Antibody Fv design against a post-transcriptional regulator from Bacillaceae

Target sequence: MTVHLYEKYREDVAVVLSSKLDEFKVFDYDQVSEDDLWNFLLTKKWRKPREDVHIYEIVRDILSVKVSDFISFQTVEHLKGTDWFSDAGASELEELLKK

Starting Fv, with VH and VL each numbered sequentially: VH: QVQLQQSDAELVKPGASVKISCKASGYTGTDLFIHWVKQKPEQGLEWIGYILPELDYAKYNEKFKGKATLTADKSSSTAYMQLNSLTSEDSAVYFCKMEPQDYWGQGTTLTVSS VL: DIVMTQSQKFMSTSLGNRVSVTCKASQNIRKHVAWFQQKPGQSPKTLIYSASKRYSGVPDRFTGSGSGTDFTLTINNVQSEDLAEYFCQQDYGLTNTFGGGTKLEIK

Here is the predicted structure of the unmutated complex.
């Protein structure tokens, strides 16, 4: 499997990831791991990585993540794995649609 | 206009400490990095470390751990470098340099004289 | 640490000539190279970033090339104001490192 081009920056920006996770805790979303946040960045934010990226661009991207955007991402990923025709899946769909 | 303004030259005795400032004006991003670089006469440039003022987080070249302490005041957009236990080997010009925009301060000459 | 090597400490040339300053990285750093000019008594000035991208306000006679481990700063039509020392720098690794510098003299 090909390692994402930005994986090498993870240790350098760990403090930034931690700061974003602390922000999530302020909004009562304390079950988010660093791996969850990193995966969100790799799969949504950095789908087309650049070879000439600079660390300040990575910091900017991390700091720009809004809690709502991340929660929306996790909700969609959960929905992809949910059987919408089961009783549990139908209940989740109804809750999301009330919004 | 982005500008980096460093504090004035310093003449200090061995064993003392000094604190050099670098004020960044004209930049409003939260992704500001301030790097510190040492240049001795007739020698090249040596990276000391950087500070990310938004998070008060510093990273150091291993050679400068214990010698240099990087701090910042994000409300004034000013970074500071304190150099401890000064010796003649610390006599140099010290530059601050910012990212994402590559501006350099004017340099601060430090002379450690017995 | 990633070592940046500028094998020529001094170079001499004449006005109008073309000169190339070279820099070799101890490992593949893709395009994570910047080039700086430092005139006597002044702060360094960025010429090139990302190996080949010219910084704003830099004359187009300055060009950068290379990728991987071998990088070149080329100065075409050398002018008297190009008397300076030239440094390469990498920002690929966890620490930044600079080349030892190349002093350009103009005869």

All structures here, and whether each change raises or lowers binding, are computed predictions that no measurement has confirmed.

1. How do VL R30I and VL Y92F together affect the starting design? Prediction: The pair is computed to be neutral, so the starting design remains the incumbent. VL Ile30 still rests against target Glu51 and removes a positive charge from beside target Lys8. However, VL Phe92 only grazes Lys8 and lacks the backbone hydrogen bond that tyrosine made to it, while VL Lys53 now lies near the like-charged target Arg50. Gains and losses may cancel.

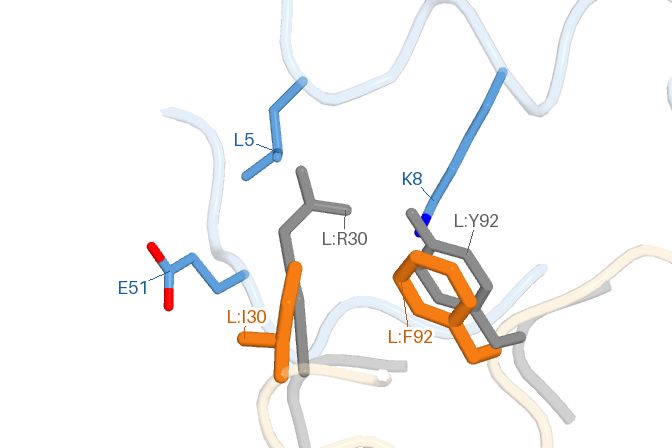
VL R30I and VL Y92F with target Leu5, Lys8 and Glu51, showing old side chains in gray, new ones in orange and target residues in blue. Throughout, dashed lines are the polar contacts of just the one model drawn; only those that persist from model to model count as bonds in the text.

2. What follows from combining VH Q101L with VL K31L? Prediction: The variant outperforms the incumbent in silico, and both changes carry forward. In CDR-L1, Leu31 lies against target Asp52, where lysine had no lasting contact. VH Lys59 also settles against target Asp12. Position 101 in CDR-H3 engages the target with neither side chain. The added packing may explain the gain, although neither change is tested alone.

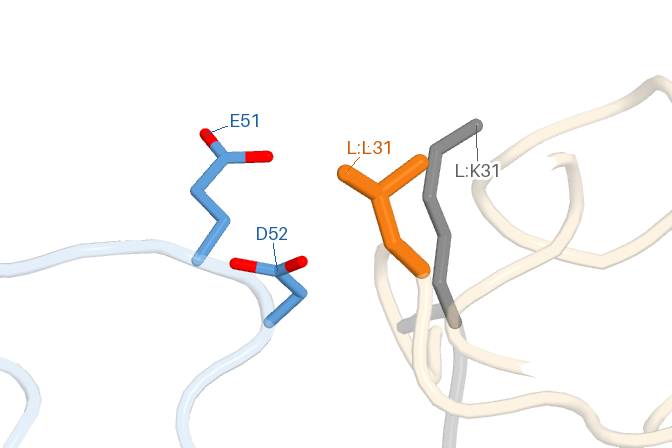
VL K31L beside target Glu51 and Asp52.

3. How does VL Y92V fare in CDR-L3? Prediction: It is expected to hurt greatly and is dropped. VL Tyr92 lies along target Lys8 and makes a backbone hydrogen bond to it, whereas the valine variant cannot be placed reliably on the target. A short, branched side chain probably cannot cover the lysine as an aromatic ring does.

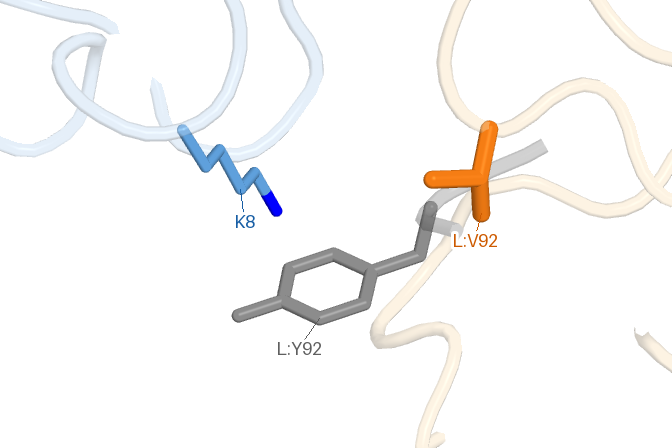
VL Y92V beside target Lys8.

4. What is the joint effect of VH L55N, VH P100S, VL K53Q and VL L94Y? Prediction: The set is computed to be highly unfavorable, and the incumbent stays. Before the changes, VH Leu55 meets target Val15, Val16 and Ser19, VH Pro100 meets target Tyr56, VL Lys53 forms a salt bridge with target Asp52, and VL Leu94 brushes target Asp12. Afterward, no dependable binding arrangement emerges. Losing nonpolar surface and a charge pair could be responsible, but no single change can be blamed.

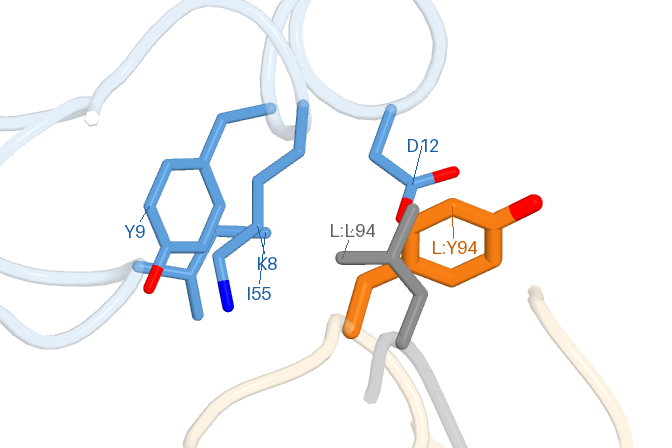
VL L94Y, overlaid on the earlier design's pose, with target Lys8, Tyr9, Asp12 and Ile55.

5. What does VH L55F do in CDR-H2? Prediction: It outperforms the incumbent in silico by a wide margin and is kept. VH Phe55 retains leucine's contacts with target Val15, Val16 and Ser19 and also reaches target Leu63. Elsewhere, VH Asp31 gains contact with target Val59. The larger ring seems to fill this mostly hydrophobic patch of helical surface more completely.

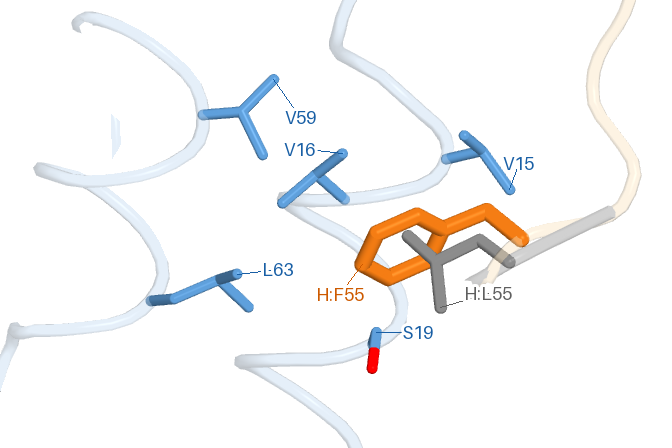
VH L55F among target Val15, Val16, Ser19, Val59 and Leu63.

6. How does VH D31E in CDR-H1 compare? Prediction: It is expected to make little difference and is not adopted. VH Asp31 touches target Val59 and Arg60 and forms a salt bridge with the arginine. Glutamate keeps only the Val59 contact here. The even result suggests that this salt bridge contributes little on balance.

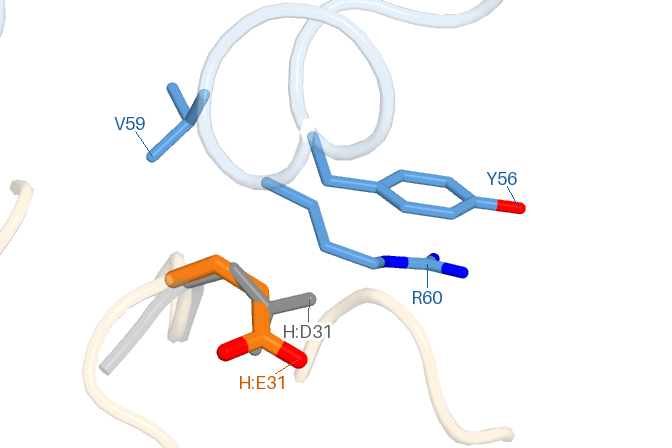
VH D31E with target Tyr56, Val59 and Arg60.

7. What happens with VH F55L plus VH E99S? Prediction: The pair underperforms badly in silico and is discarded. It replaces the ring that reaches target Leu63 and the CDR-H3 glutamate that leans on target Tyr56, and the modelled complex becomes uncertain. Earlier designs with VH Leu55 had a defined interface, so serine probably adds damage of its own, perhaps through its smaller size or missing charge.

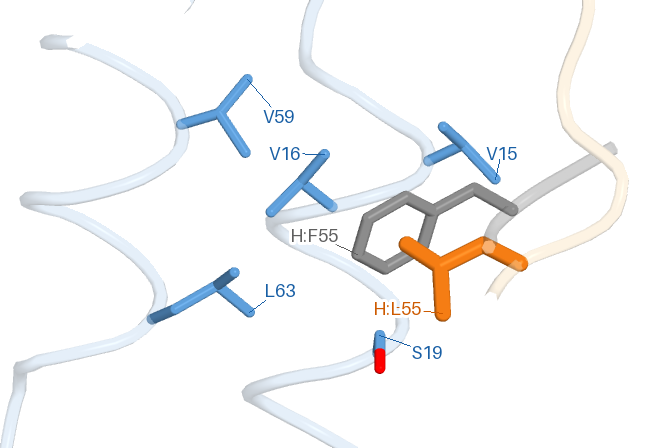
VH F55L, superimposed on the earlier design's pose, with target Val15, Val16, Ser19, Val59 and Leu63.

8. Where does VH Y57A leave the design? Prediction: It comes out level in silico, so tyrosine stays. This CDR-H2 residue contacts target Asp12 and Val15, while alanine reaches only Val15. The ring appears dispensable even though it sits in the interface.

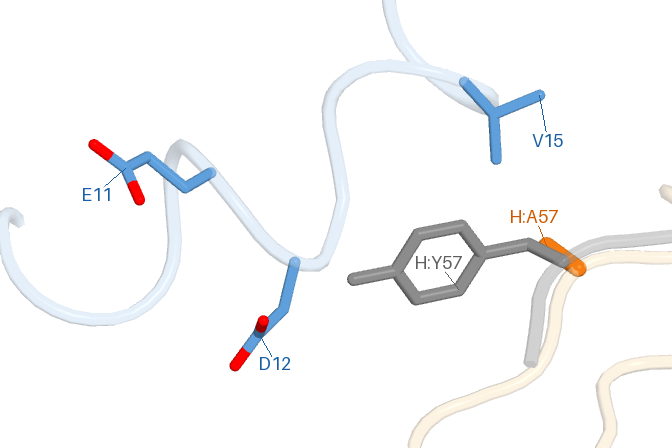
VH Y57A near target Glu11, Asp12 and Val15.

9. What comes of pairing VH Y27E with VL L94R? Prediction: The computed effect is neutral, and neither change is kept. In CDR-L3, Arg94 trades leucine's faint contacts with target Lys8 and Asp12 for a salt bridge to target Glu11. VH position 27 has no persistent contact before or after. The new charge pair may only repay the cost of drawing its charges away from water.

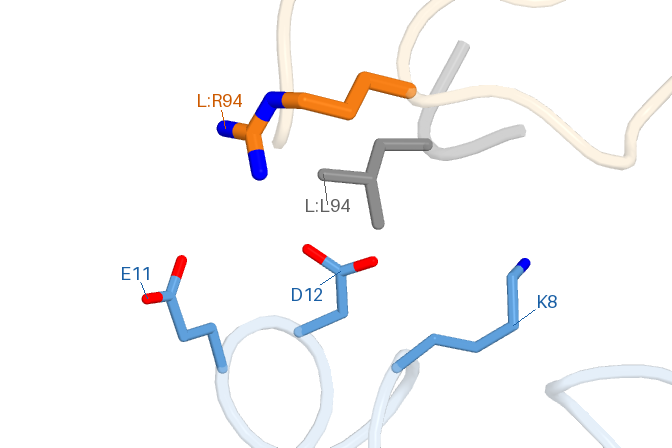
VL L94R with target Lys8, Glu11 and Asp12.

10. How do VH F33L, VH F55D, VL S50D and VL D91G perform together? Prediction: They are expected to hurt severely, and the incumbent stands. VH Phe33 covers target Ile55, Tyr56 and Val59, and VH Phe55 occupies the patch around target Val15. VL Ser50 and VL Asp91 both hydrogen-bond to target His54. The variant has no trustworthy placement. Putting a charge on a hydrophobic patch is a plausible cause, but so are the lost ring at VH position 33 and the altered partners of His54.

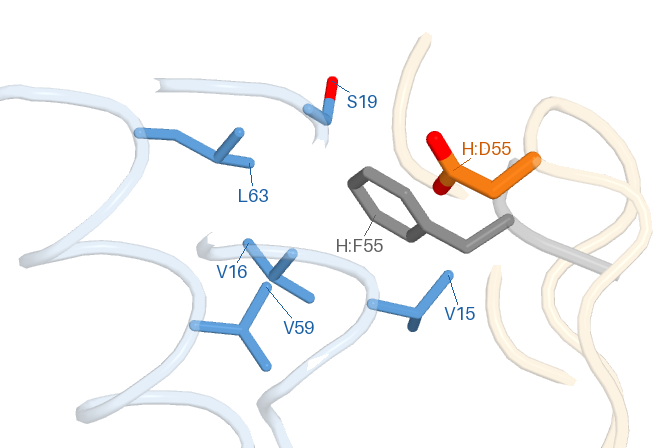
VH F55D, laid over the earlier design's pose, with target Val15, Val16, Ser19, Val59 and Leu63.

11. What is the effect of VL K53Y in CDR-L2? Prediction: This change is computed to be strongly unfavorable and is rejected. VL Lys53 forms a salt bridge with target Asp52, whereas tyrosine finds no stable partner. VL Ser50 loses its contact with Asp52 as well. The positive charge likely helps hold CDR-L2 against this target loop.

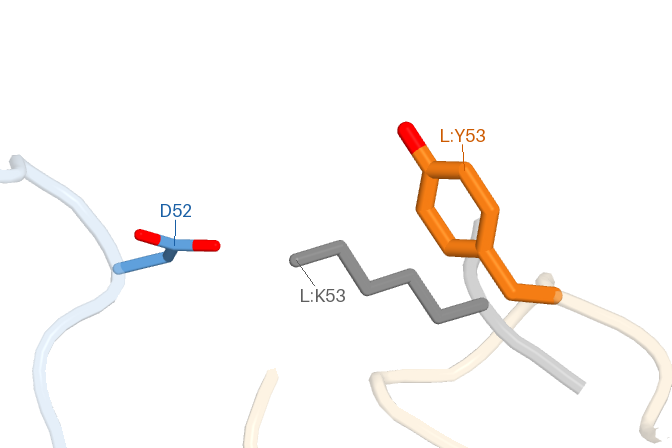
VL K53Y beside target Asp52.

12. How does the framework change VL Y49D turn out? Prediction: It underperforms in silico, so tyrosine is retained. VL Tyr49 only skims target His54, while aspartate hydrogen-bonds to it. The contacts alone do not explain the decline. One possibility is that an extra negative charge is poorly suited to a loop carrying target Glu51 and Asp52.

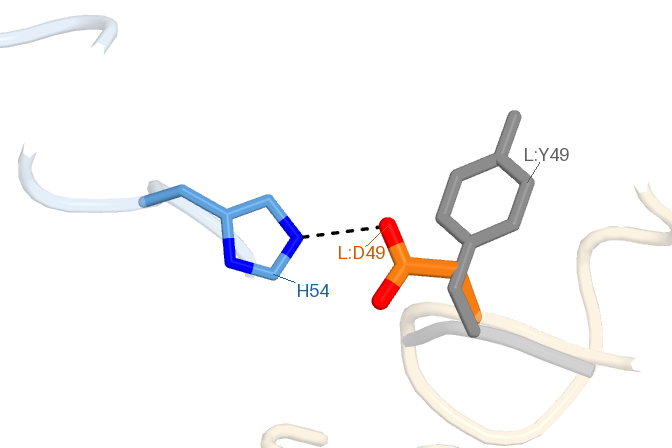
VL Y49D beside target His54.

13. What results from VH T30E, VH D31E, VH E54Y and VH E99D together? Prediction: The set is computed to be favorable and becomes the incumbent. VH Glu31 keeps aspartate's contacts with target Val59 and Arg60, including the salt bridge, and adds target Tyr56. VH Asp99 still meets Tyr56. VH Glu30 brushes target Leu63 but loses threonine's light touch on Val59, VH position 54 still has no regular partner, and VL Ser50 slips off target Asp52. The wider reach of Glu31 may contribute, but D31E alone was neutral in trial 6, so the credit belongs to the group.

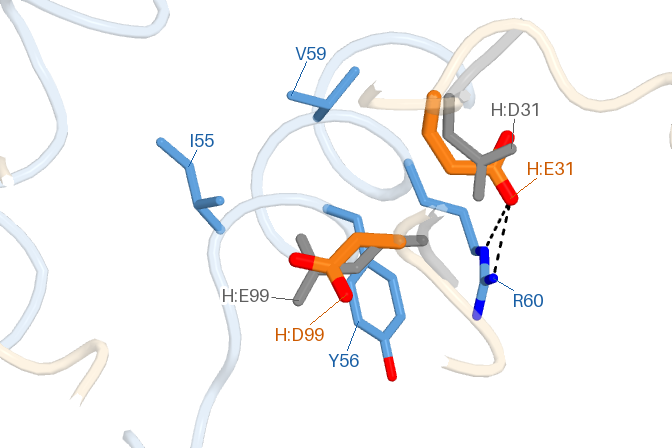
VH D31E and VH E99D with target Ile55, Tyr56, Val59 and Arg60.

14. How does the design respond to VH E31D, VH Y50R, VH F55R and VL H32Y? Prediction: It underperforms heavily in silico, and none of the changes is kept. In the incumbent, VL His32 hydrogen-bonds to the backbone of target Glu51 and touches target Asp52, VH Glu31 pairs with target Arg60, and VH Tyr50 grazes target Asp12 and Ile55. The variant's position is too uncertain to assign contacts. Arginine probably suits the hydrophobic site of VH Phe55 poorly, and tyrosine may not reproduce histidine's bond, but these effects cannot be separated.

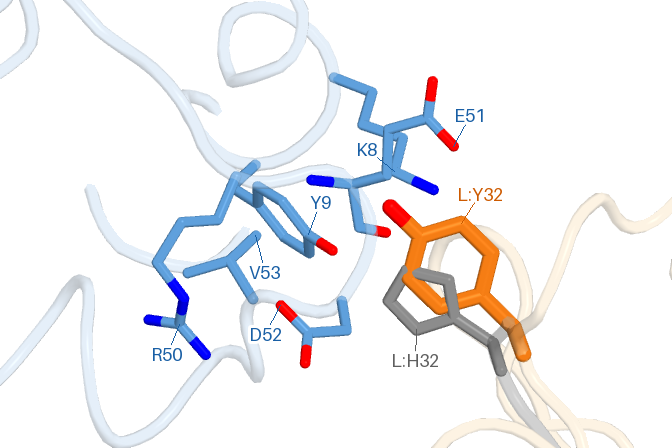
VL H32Y, overlaid on the earlier design's pose, with target Lys8, Tyr9, Arg50, Glu51, Asp52 and Val53.

15. What does VH Y27W do in CDR-H1? Prediction: It is expected neither to help nor to hurt, and the incumbent is unchanged. Tyrosine and tryptophan both make only glancing contact with target Arg60. The position seems too peripheral for a larger ring to matter.

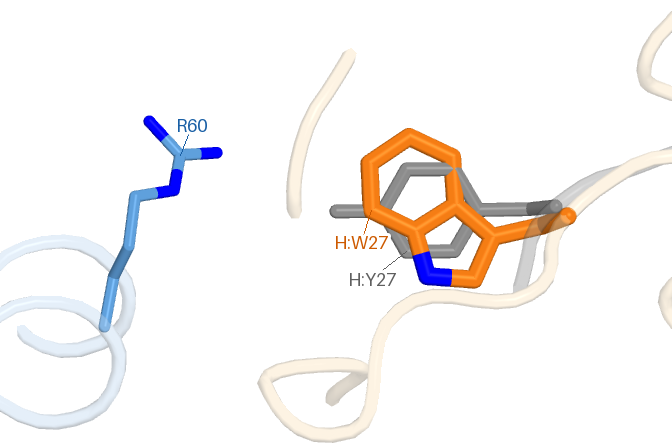
VH Y27W near target Arg60.

16. How does VH Y50I fare in CDR-H2? Prediction: It roughly ties the incumbent in silico and is set aside. Isoleucine gives up tyrosine's marginal contacts with target Asp12 and Ile55. Elsewhere, VH Phe55 gains target Val59, and VL His32 adds hydrogen bonds to target Tyr9 and the backbone of target Val53. Meanwhile, VH Lys59 loses its packing against Asp12, and VL Tyr92 loses its backbone bond to target Lys8. These shifts may offset one another.

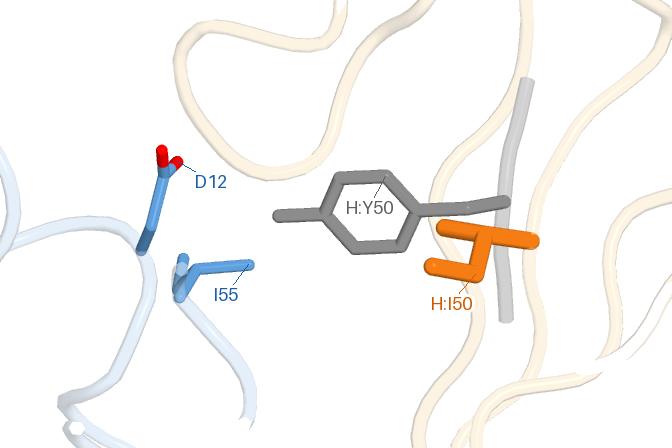
VH Y50I with target Asp12 and Ile55.

17. What is the outcome of VH Y57V? Prediction: The change is computed to be neutral and is not carried forward. Valine keeps the contact with target Val15 and loses target Asp12, while VL Ser50 regains target Asp52. Like alanine in trial 8, it suggests that a small nonpolar side chain is enough here.

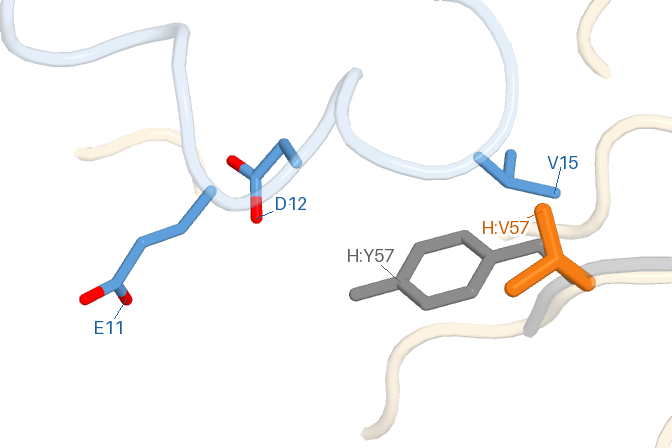
VH Y57V near target Glu11, Asp12 and Val15.

18. What happens with VH P100I in CDR-H3? Prediction: It is expected to hurt substantially, so proline stays. Both residues rest against target Tyr56, leaving the drop unexplained by contacts. Proline restricts the backbone and may hold the loop in a shape that isoleucine does not maintain.

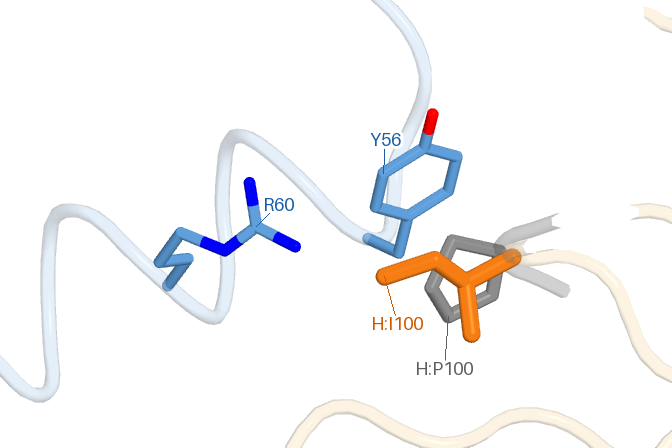
VH P100I with target Tyr56 and Arg60.

The best design overall comes from trial 13. It carries VH T30E, D31E, E54Y, L55F, E99D and Q101L together with VL K31L. It far outperforms the starting design in silico, and its interface is modelled with confidence.

Final Fv: VH: QVQLQQSDAELVKPGASVKISCKASGYTGEELFIHWVKQKPEQGLEWIGYILPYFDYAKYNEKFKGKATLTADKSSSTAYMQLNSLTSEDSAVYFCKMDPLDYWGQGTTLTVSS VL: DIVMTQSQKFMSTSLGNRVSVTCKASQNIRLHVAWFQQKPGQSPKTLIYSASKRYSGVPDRFTGSGSGTDFTLTINNVQSEDLAEYFCQQDYGLTNTFGGGTKLEIK

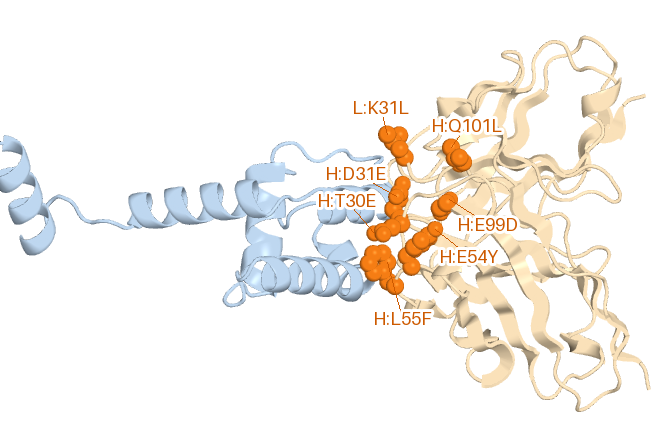
The whole final complex, with the target in pale blue, the binder in pale orange and side chains that differ from the start as orange spheres.

On the target's helices, the predictions favor hydrophobic coverage. The clearest case is VH Phe55, whose ring spans target Val15, Val16, Ser19 and Leu63 and is computed to serve much better than leucine. VH Phe33 covers target Ile55, Tyr56 and Val59, though it is never varied alone. Beside Tyr56, the favored design has proline at VH position 100 and an acidic residue at VH position 99, while an acidic residue at VH position 31 faces target Arg60. An aromatic ring is preferred at VL position 92, against target Lys8.

Along the target loop from Arg50 to His54, the predictions favor mostly polar partners, especially a positive VL Lys53 opposite target Asp52. VL His32 bonds to the backbone of target Glu51, VL Ser50 and VL Asp91 bond to target His54, and VL Leu31 adds packing against Asp52, although the separate worth of these residues is untested.

The predictions argue against valine at VL position 92, aspartate at VL position 49, and replacing VL Lys53 or VH Pro100. Polar or charged residues at VH position 55 also look risky, on evidence from combined changes only. VH positions 27 and 57 tolerate the substitutions tried without a computed gain, and a new hydrogen bond or salt bridge does not by itself ensure better predicted binding.